Shaping a small helical binder against L-ectoine synthase

The starting design is a 65-residue minibinder that lays two helices across the strands and loops of bacterial L-ectoine synthase. All structures here are computed, and every change in binding is a model's judgment of a predicted interface, not a measurement.

Target sequence: MIVREVSEVEGTRSDASGDGWRSRRLLTRADGMGFTITDTTLRPGMEADLWYRNHLEACYCLEGEMQVEDLETGQVHRVGPGTLYALDRHDRHRVRVLAPTRLICVFAPALGGDETHDEHGGYPRAGP

Starting binder: SPEKRAEYARIYAEVIAEMKRQMQEFEREARKSGSMSPEERRRVRRMIKDKYLDKIEDAYERLLQ

In silico complex, binder last:
């Protein structure tokens, strides 16, 4: 059984951040669950094009407001508290954050824990 | 309130537009100069973004919180 407070990951390699985002990785590859769960916060005004080629991702919004655009179809989805979106086909998407937003995100397969987005807005393939 | 949400939306759009102008200017000057390392460029881009996202966050807290 694993029990972990978010404060335990803060300031560690599992607490990653970039331009307008912070991802606190609560489960990583070393935990052996086969997936990662993150507590992710996004700043209003953040926009990014994202493409997770090596992972499926699902995000559940706890707080805030954002838009997620499907870059294949051009469809824009509004995401607020209680909304989940999932990139079940490794979908290329654009996020636009309208309010301070908090998400719980699941990645499968798991992340190593210290990844930052590459130049295409995705995470690198996990090592052995 | 509707009035505060409208004001926030105006500030959001104005700040985003100004941030994009400043970022474009920085990218143009960095390409012309060629003297800045990739790491230095990332740091400056982050500094510019933080400045403008701070303004949006402050407006959100003042108007909608």

From the first helix, Y8 and Y12 hydrogen-bond to the target's backbone at L98 and V97, and K20 pairs with target E47. From the second, D50, D54 and E57 form salt bridges with target R43, while Y60 rests on target A99 and P100. Every swap below is in the binder.

What happens with Y12→W + I16→V? Besides its hydrogen bond, Y12 packs against target G45, V97 and L98, and I16 covers G45. Predicted affinity falls. Tryptophan keeps those contacts and reaches target R96, and valine still meets G45, so the contacts do not explain the loss.

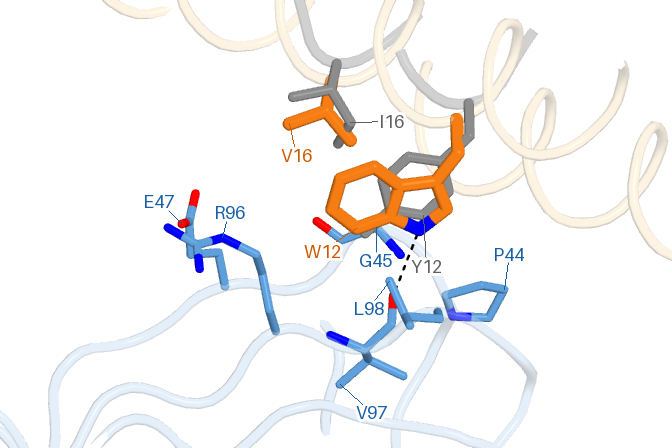
Y12→W + I16→V near target G45, R96, V97 and L98, with old side chains gray, new ones orange and target residues blue. Only one of the repeated predictions is pictured each time, with dashes for its possible hydrogen bonds; only those that persist from model to model count as bonds in the text.

How do the same positions take Y12→F + I16→N? This variant is predicted to bind more weakly than the start. Phenylalanine still packs, but has no hydroxyl for the target's V97 backbone, and polar asparagine only grazes G45. Either change could account for the cost.

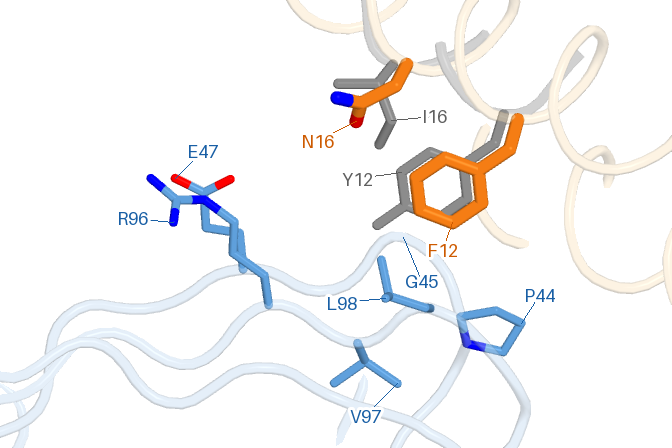
Y12→F + I16→N near target P44, G45, V97 and L98.

What about D50→E + Y60→L, replacing a partner of target R43 and the ring on A99 and P100? The variant is far less likely to bind, by the model, which cannot place it reliably. Glutamate keeps the charge but changes its reach, and leucine lacks a flat face to set against proline; either may matter.

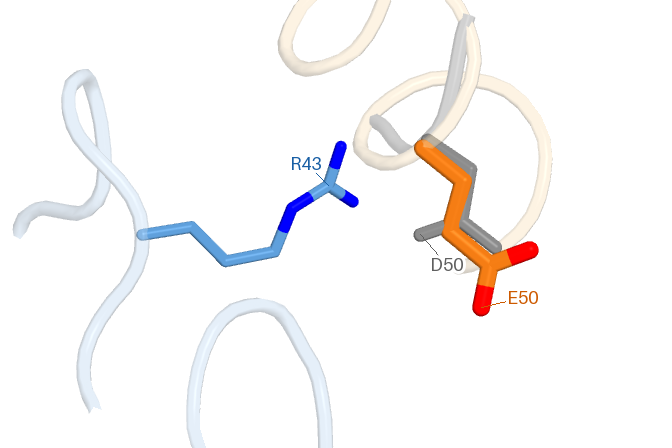
D50→E beside target R43, overlaid on the earlier pose.

Where does Y12→V + K49→R + D50→E + E57→R lead? Y12 binds target V97, K49 lies against D19, and both acids pair with R43. Predicted affinity falls sharply, with no dependable pose. An arginine at 57 would plausibly repel target R43, and valine is too short to span the tyrosine's site.

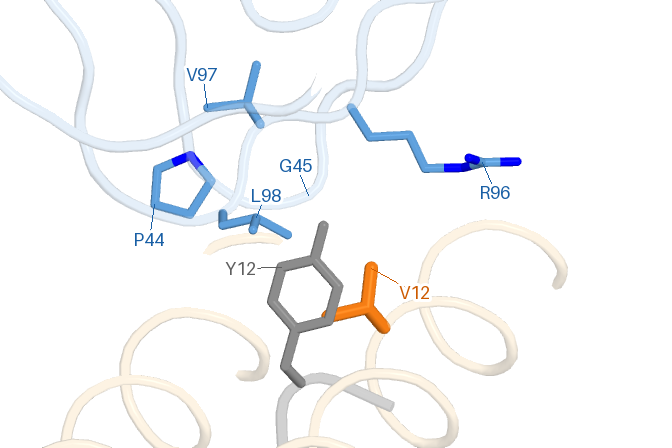
Y12→V near target G45, V97 and L98.

And Y12→F + M47→Q + L53→Y + E57→D? Y12 holds target V97, M47 has no lasting contact, L53 covers R43 and G45, and E57 meets R43 and P44. The set is predicted to weaken binding greatly, and its placement is uncertain. The missing hydroxyl at 12, the shorter acid and the bulkier residue at 53 are all suspects.

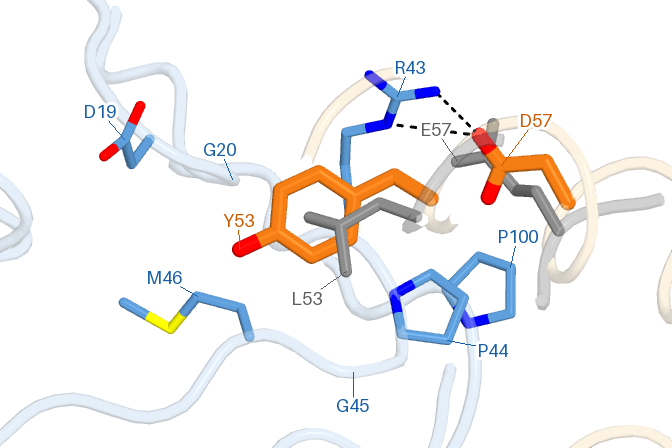
L53→Y + E57→D near target R43, P44 and G45.

What follows from R5→S + I16→M + D54→R + Y60→F? In order, the old residues brush target E65, cover G45, pair with R43 and lie on A99 and P100. The swaps are predicted to destabilize the complex severely, leaving no trustworthy pose. Reversing a charge beside target R43 is a likely contributor.

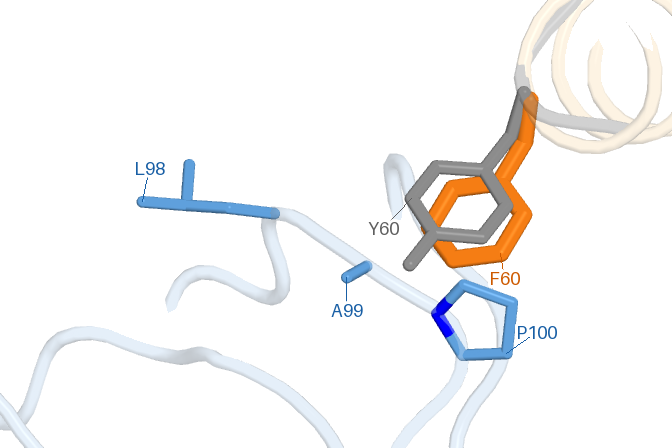
Y60→F near target A99 and P100, overlaid on the earlier pose.

How does R46→L + I56→E + E57→D + Y60→L fare? R46 touches target D19, I56 and E57 meet P44, E57 also binds R43, and Y60 covers A99 and P100. It is predicted to bind far more weakly and finds no settled position. Putting a charge where isoleucine met proline may spoil a nonpolar contact.

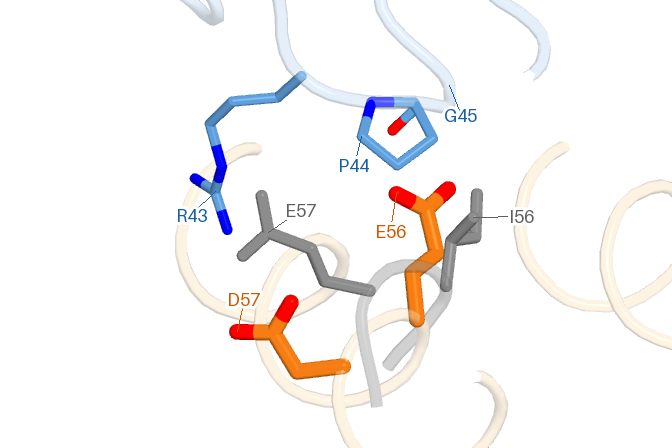
I56→E + E57→D near target R43 and P44, overlaid on the earlier pose.

What does Y8→M + K49→V do to residues that meet the target's L98 backbone and D19? Predicted affinity falls steeply. The binder takes a different pose, in which neither new residue keeps a contact. Without the hydroxyl and the positive charge, it may have lost anchors on opposite sides of the site.

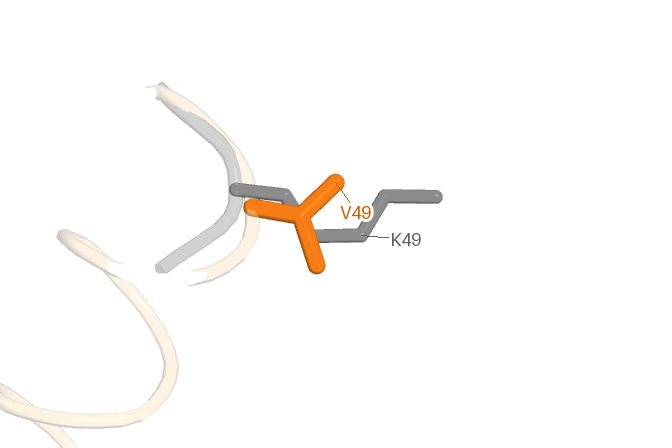
K49→V, with the old binder overlaid on the new pose and no target residue close enough to draw.

What of R5→H + Y12→F + L53→N + D54→Y? R5 skims target E65, Y12 binds V97, L53 covers R43 and G45, and D54 pairs with R43. The model finds binding much less likely and offers no firm pose. A hydroxyl, a nonpolar side chain and an acid all go together, so no single cause stands out.

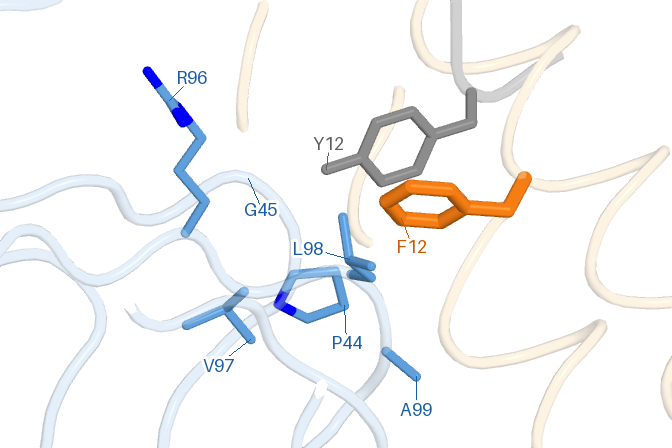
Y12→F near target G45, V97 and L98.

What comes of I16→V + R21→A + K32→E + L53→F? I16 sits on target G45 and L53 on R43 and G45, while R21 and K32 hold no contact. Predicted affinity rises, and this becomes the best design so far. F53 spreads over target D19, G20, R43, G45 and M46, R46 gains G18, and V16 only brushes G45. Glycines leave backbone exposed for a flat ring to cover, so F53 is the likeliest source of the gain, though it is not tested alone.

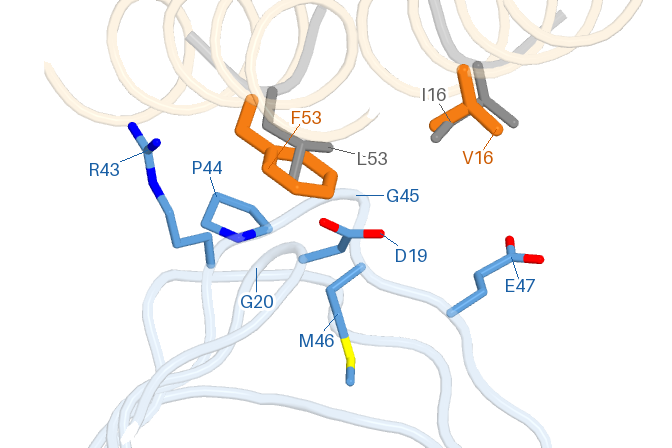
I16→V + L53→F near target D19, G20, R43, G45 and M46.

What happens with V44→K + K55→Q, where neither old residue stays in touch with the target? The pair is predicted to stabilize the complex and is carried forward. The new residues make no lasting contact either. Lysine suits a helix better than valine, which might help, but the interface offers no explanation.

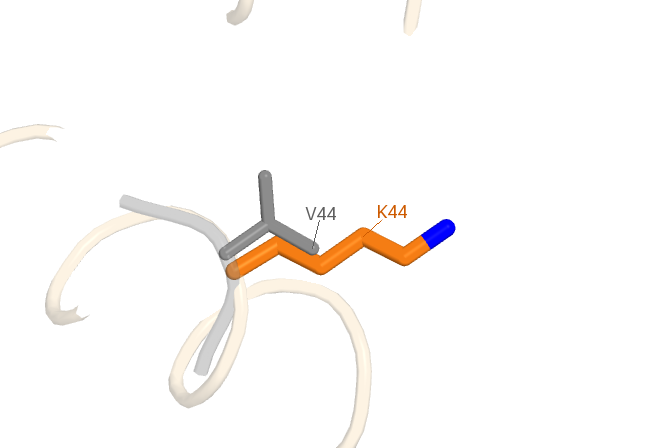
V44→K, with no target residue close enough to draw.

How about Y12→L + D58→A? Y12 packs and hydrogen-bonds at target V97, whereas D58 has no regular partner. Predicted affinity falls far below that of the best design so far, and the pose becomes unreliable. Leucine has neither the reach nor the hydrogen-bonding group of tyrosine, making it the likelier cause.

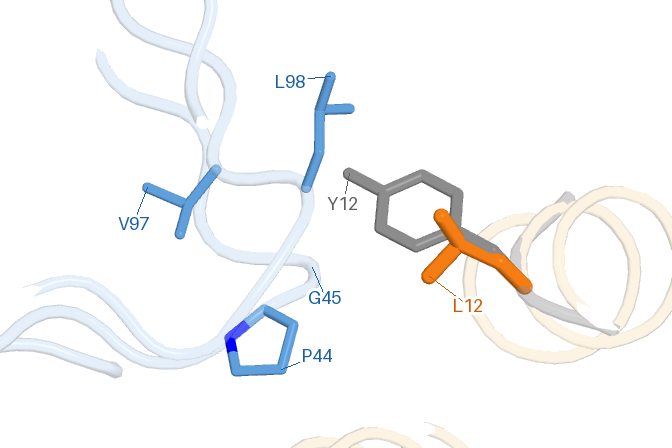
Y12→L near target G45, V97 and L98, overlaid on the earlier pose.

What does Q22→E + M23→V bring, at positions with no persistent target contact? It is predicted to strengthen binding, and both swaps stay. Neither new residue engages the target, but binder R45 now forms a salt bridge with target D19, and R46 hydrogen-bonds to the G18 backbone. A small shift in how the helices sit together may be responsible.

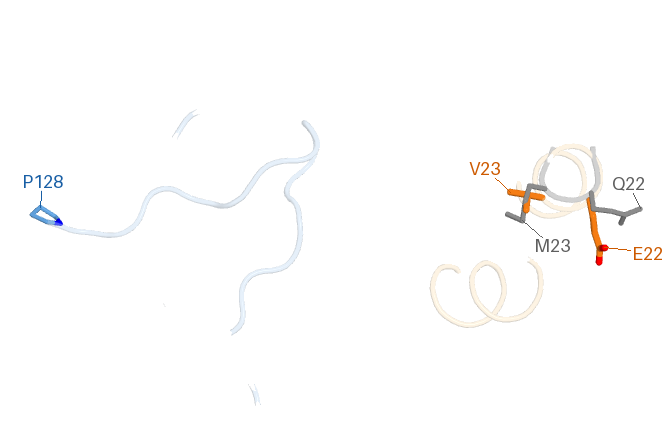
Q22→E + M23→V, with target P128 drawn.

What about K20→R + E57→R, at the salt bridges to target E47 and R43? The variant is predicted to bind much more weakly, and the model cannot settle on a pose. Position 20 keeps its charge, so suspicion falls on the reversal at 57, which would set one arginine against another.

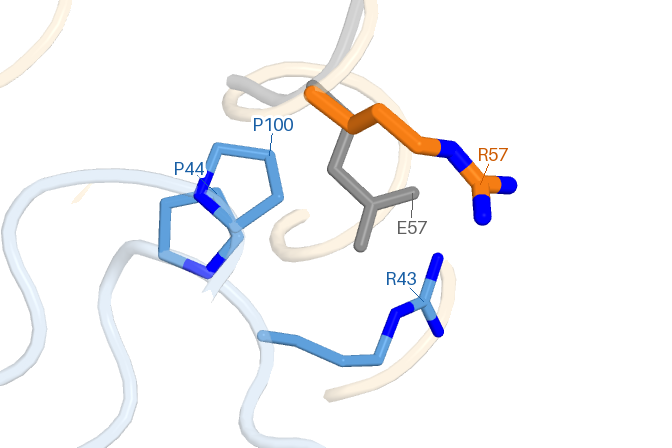
E57→R near target R43 and P44, overlaid on the earlier pose.

Where does R42→Y + F53→S + D54→Q + E57→I leave things? R42 has no fixed partner, F53 covers the patch around target G20 and G45, and both acids bind R43. Predicted affinity falls heavily. Y42, S53 and Q54 form hydrogen bonds with target D19, P44 and R43 respectively, and I57 packs on P44. These apparently cannot repay the lost ring, the lost salt bridges and K49's departure from D19.

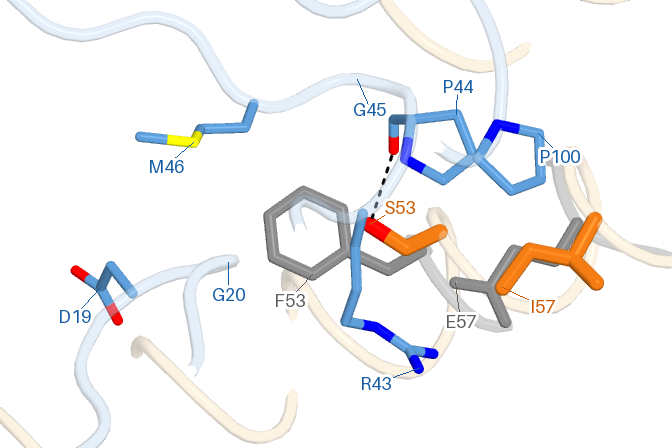
F53→S + E57→I near target G20, R43, P44 and G45.

And Y12→I + R42→Y + R45→Y + F53→W? Y12 binds target V97, R42 has no stable contact, R45 pairs with D19, and F53 lies over G20 and G45. The combination is predicted to destabilize the complex greatly, with no credible placement. Tryptophan may be too large here, although the losses at 12 and 45 could suffice.

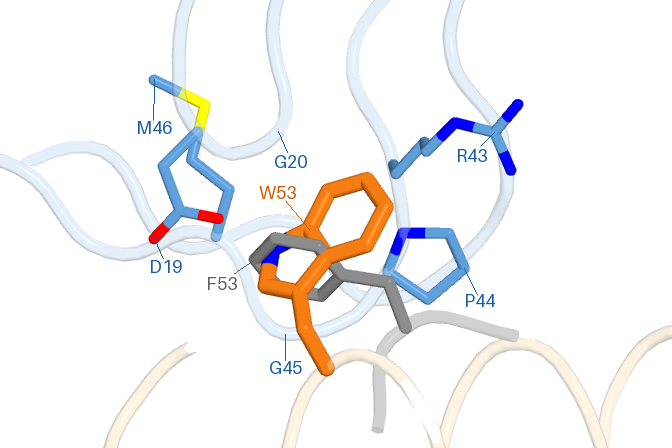
F53→W near target D19, G20, R43 and G45.

What results from Y12→R + D54→L, replacing the ring at target V97 and an acid on R43? Predicted affinity is about unchanged, and the swaps are not kept. R12 packs on target L98 and hydrogen-bonds to its backbone, so a long donor can seemingly stand in for tyrosine. L54 hardly meets R43 and R46 loses its bond to G18, while V16 settles onto G45.

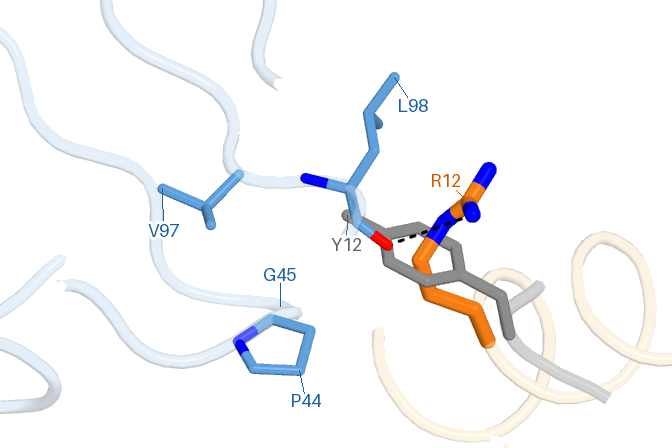
Y12→R near target V97 and L98.

How does Y12→I + R45→H + D50→N + Y60→M fare, when the old residues meet target V97, D19, R43 and P100 respectively? It is far less likely to bind, by the model, and no pose is convincing. Giving up aromatic packing and charge pairing together probably leaves too little to orient the binder.

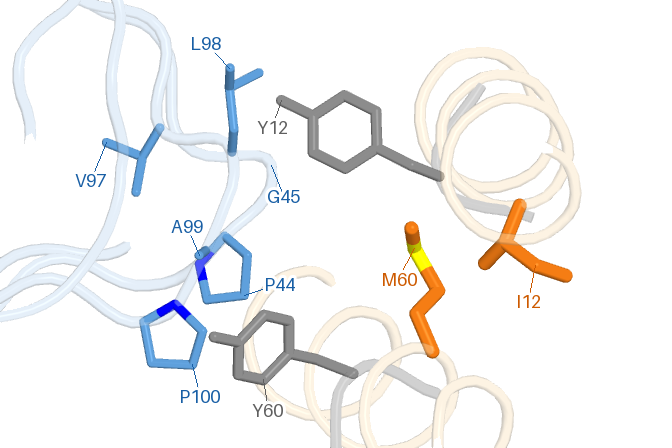
Y12→I + Y60→M near target V97, L98, A99 and P100, overlaid on the earlier pose.

What happens with Y12→R + R42→F + R46→K + F53→H? Y12 binds target V97, R42 has no steady partner, R46 hydrogen-bonds to S17 and G18, and F53 covers the glycine patch. Binding is predicted to weaken greatly. R12 again finds target L98, but F42 and K46 only skim G18 and D19, and H53 gains a bond to the P44 backbone while leaving D19 and G20. Since the earlier variant with R12 held level, the loosened grip on target S17 through G20 is the likelier cause.

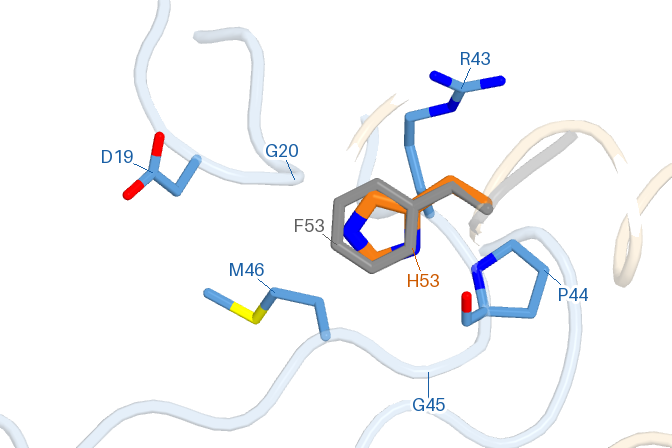
F53→H near target D19, G20, P44 and G45.

The best design overall carries I16→V + R21→A + Q22→E + M23→V + K32→E + V44→K + L53→F + K55→Q. It is predicted to bind far more tightly than the start, with a confidently modelled interface.

Final binder: SPEKRAEYARIYAEVVAEMKAEVQEFEREARESGSMSPEERRRKRRMIKDKYFDQIEDAYERLLQ

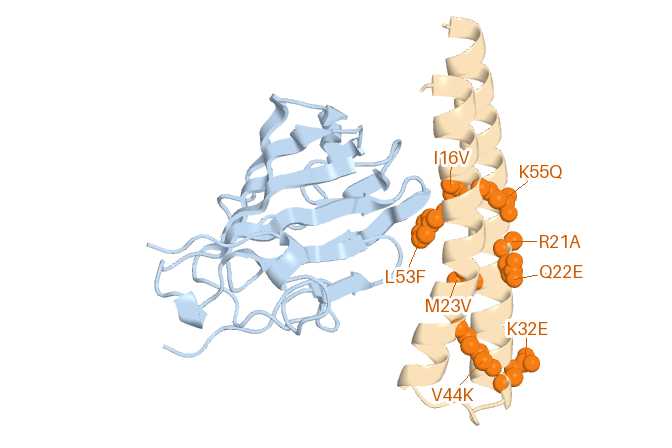
The final complex, target pale blue and binder pale orange, with side chains changed from the start as orange spheres.

So what does this target want? The predictions favor acids at binder positions 50, 54 and 57 around target R43, and positive side chains at 20 for E47 and at 45 and 49 for D19. They favor arginine at 46 against target S17 and G18, and phenylalanine at 53 over G20 and G45. Tyrosines at 8 and 12 supply hydrogen bonds to the target's L98 and V97 backbone, while I56 and Y60 cover P44 and P100. Arginine at 12 with leucine at 54 is tolerated, and positions outside the interface are worth varying.

The predictions argue against positive charge facing target R43, aliphatic side chains at 12 or 60, and small polar ones at 53. Because every variant combines swaps, each of these preferences remains an inference.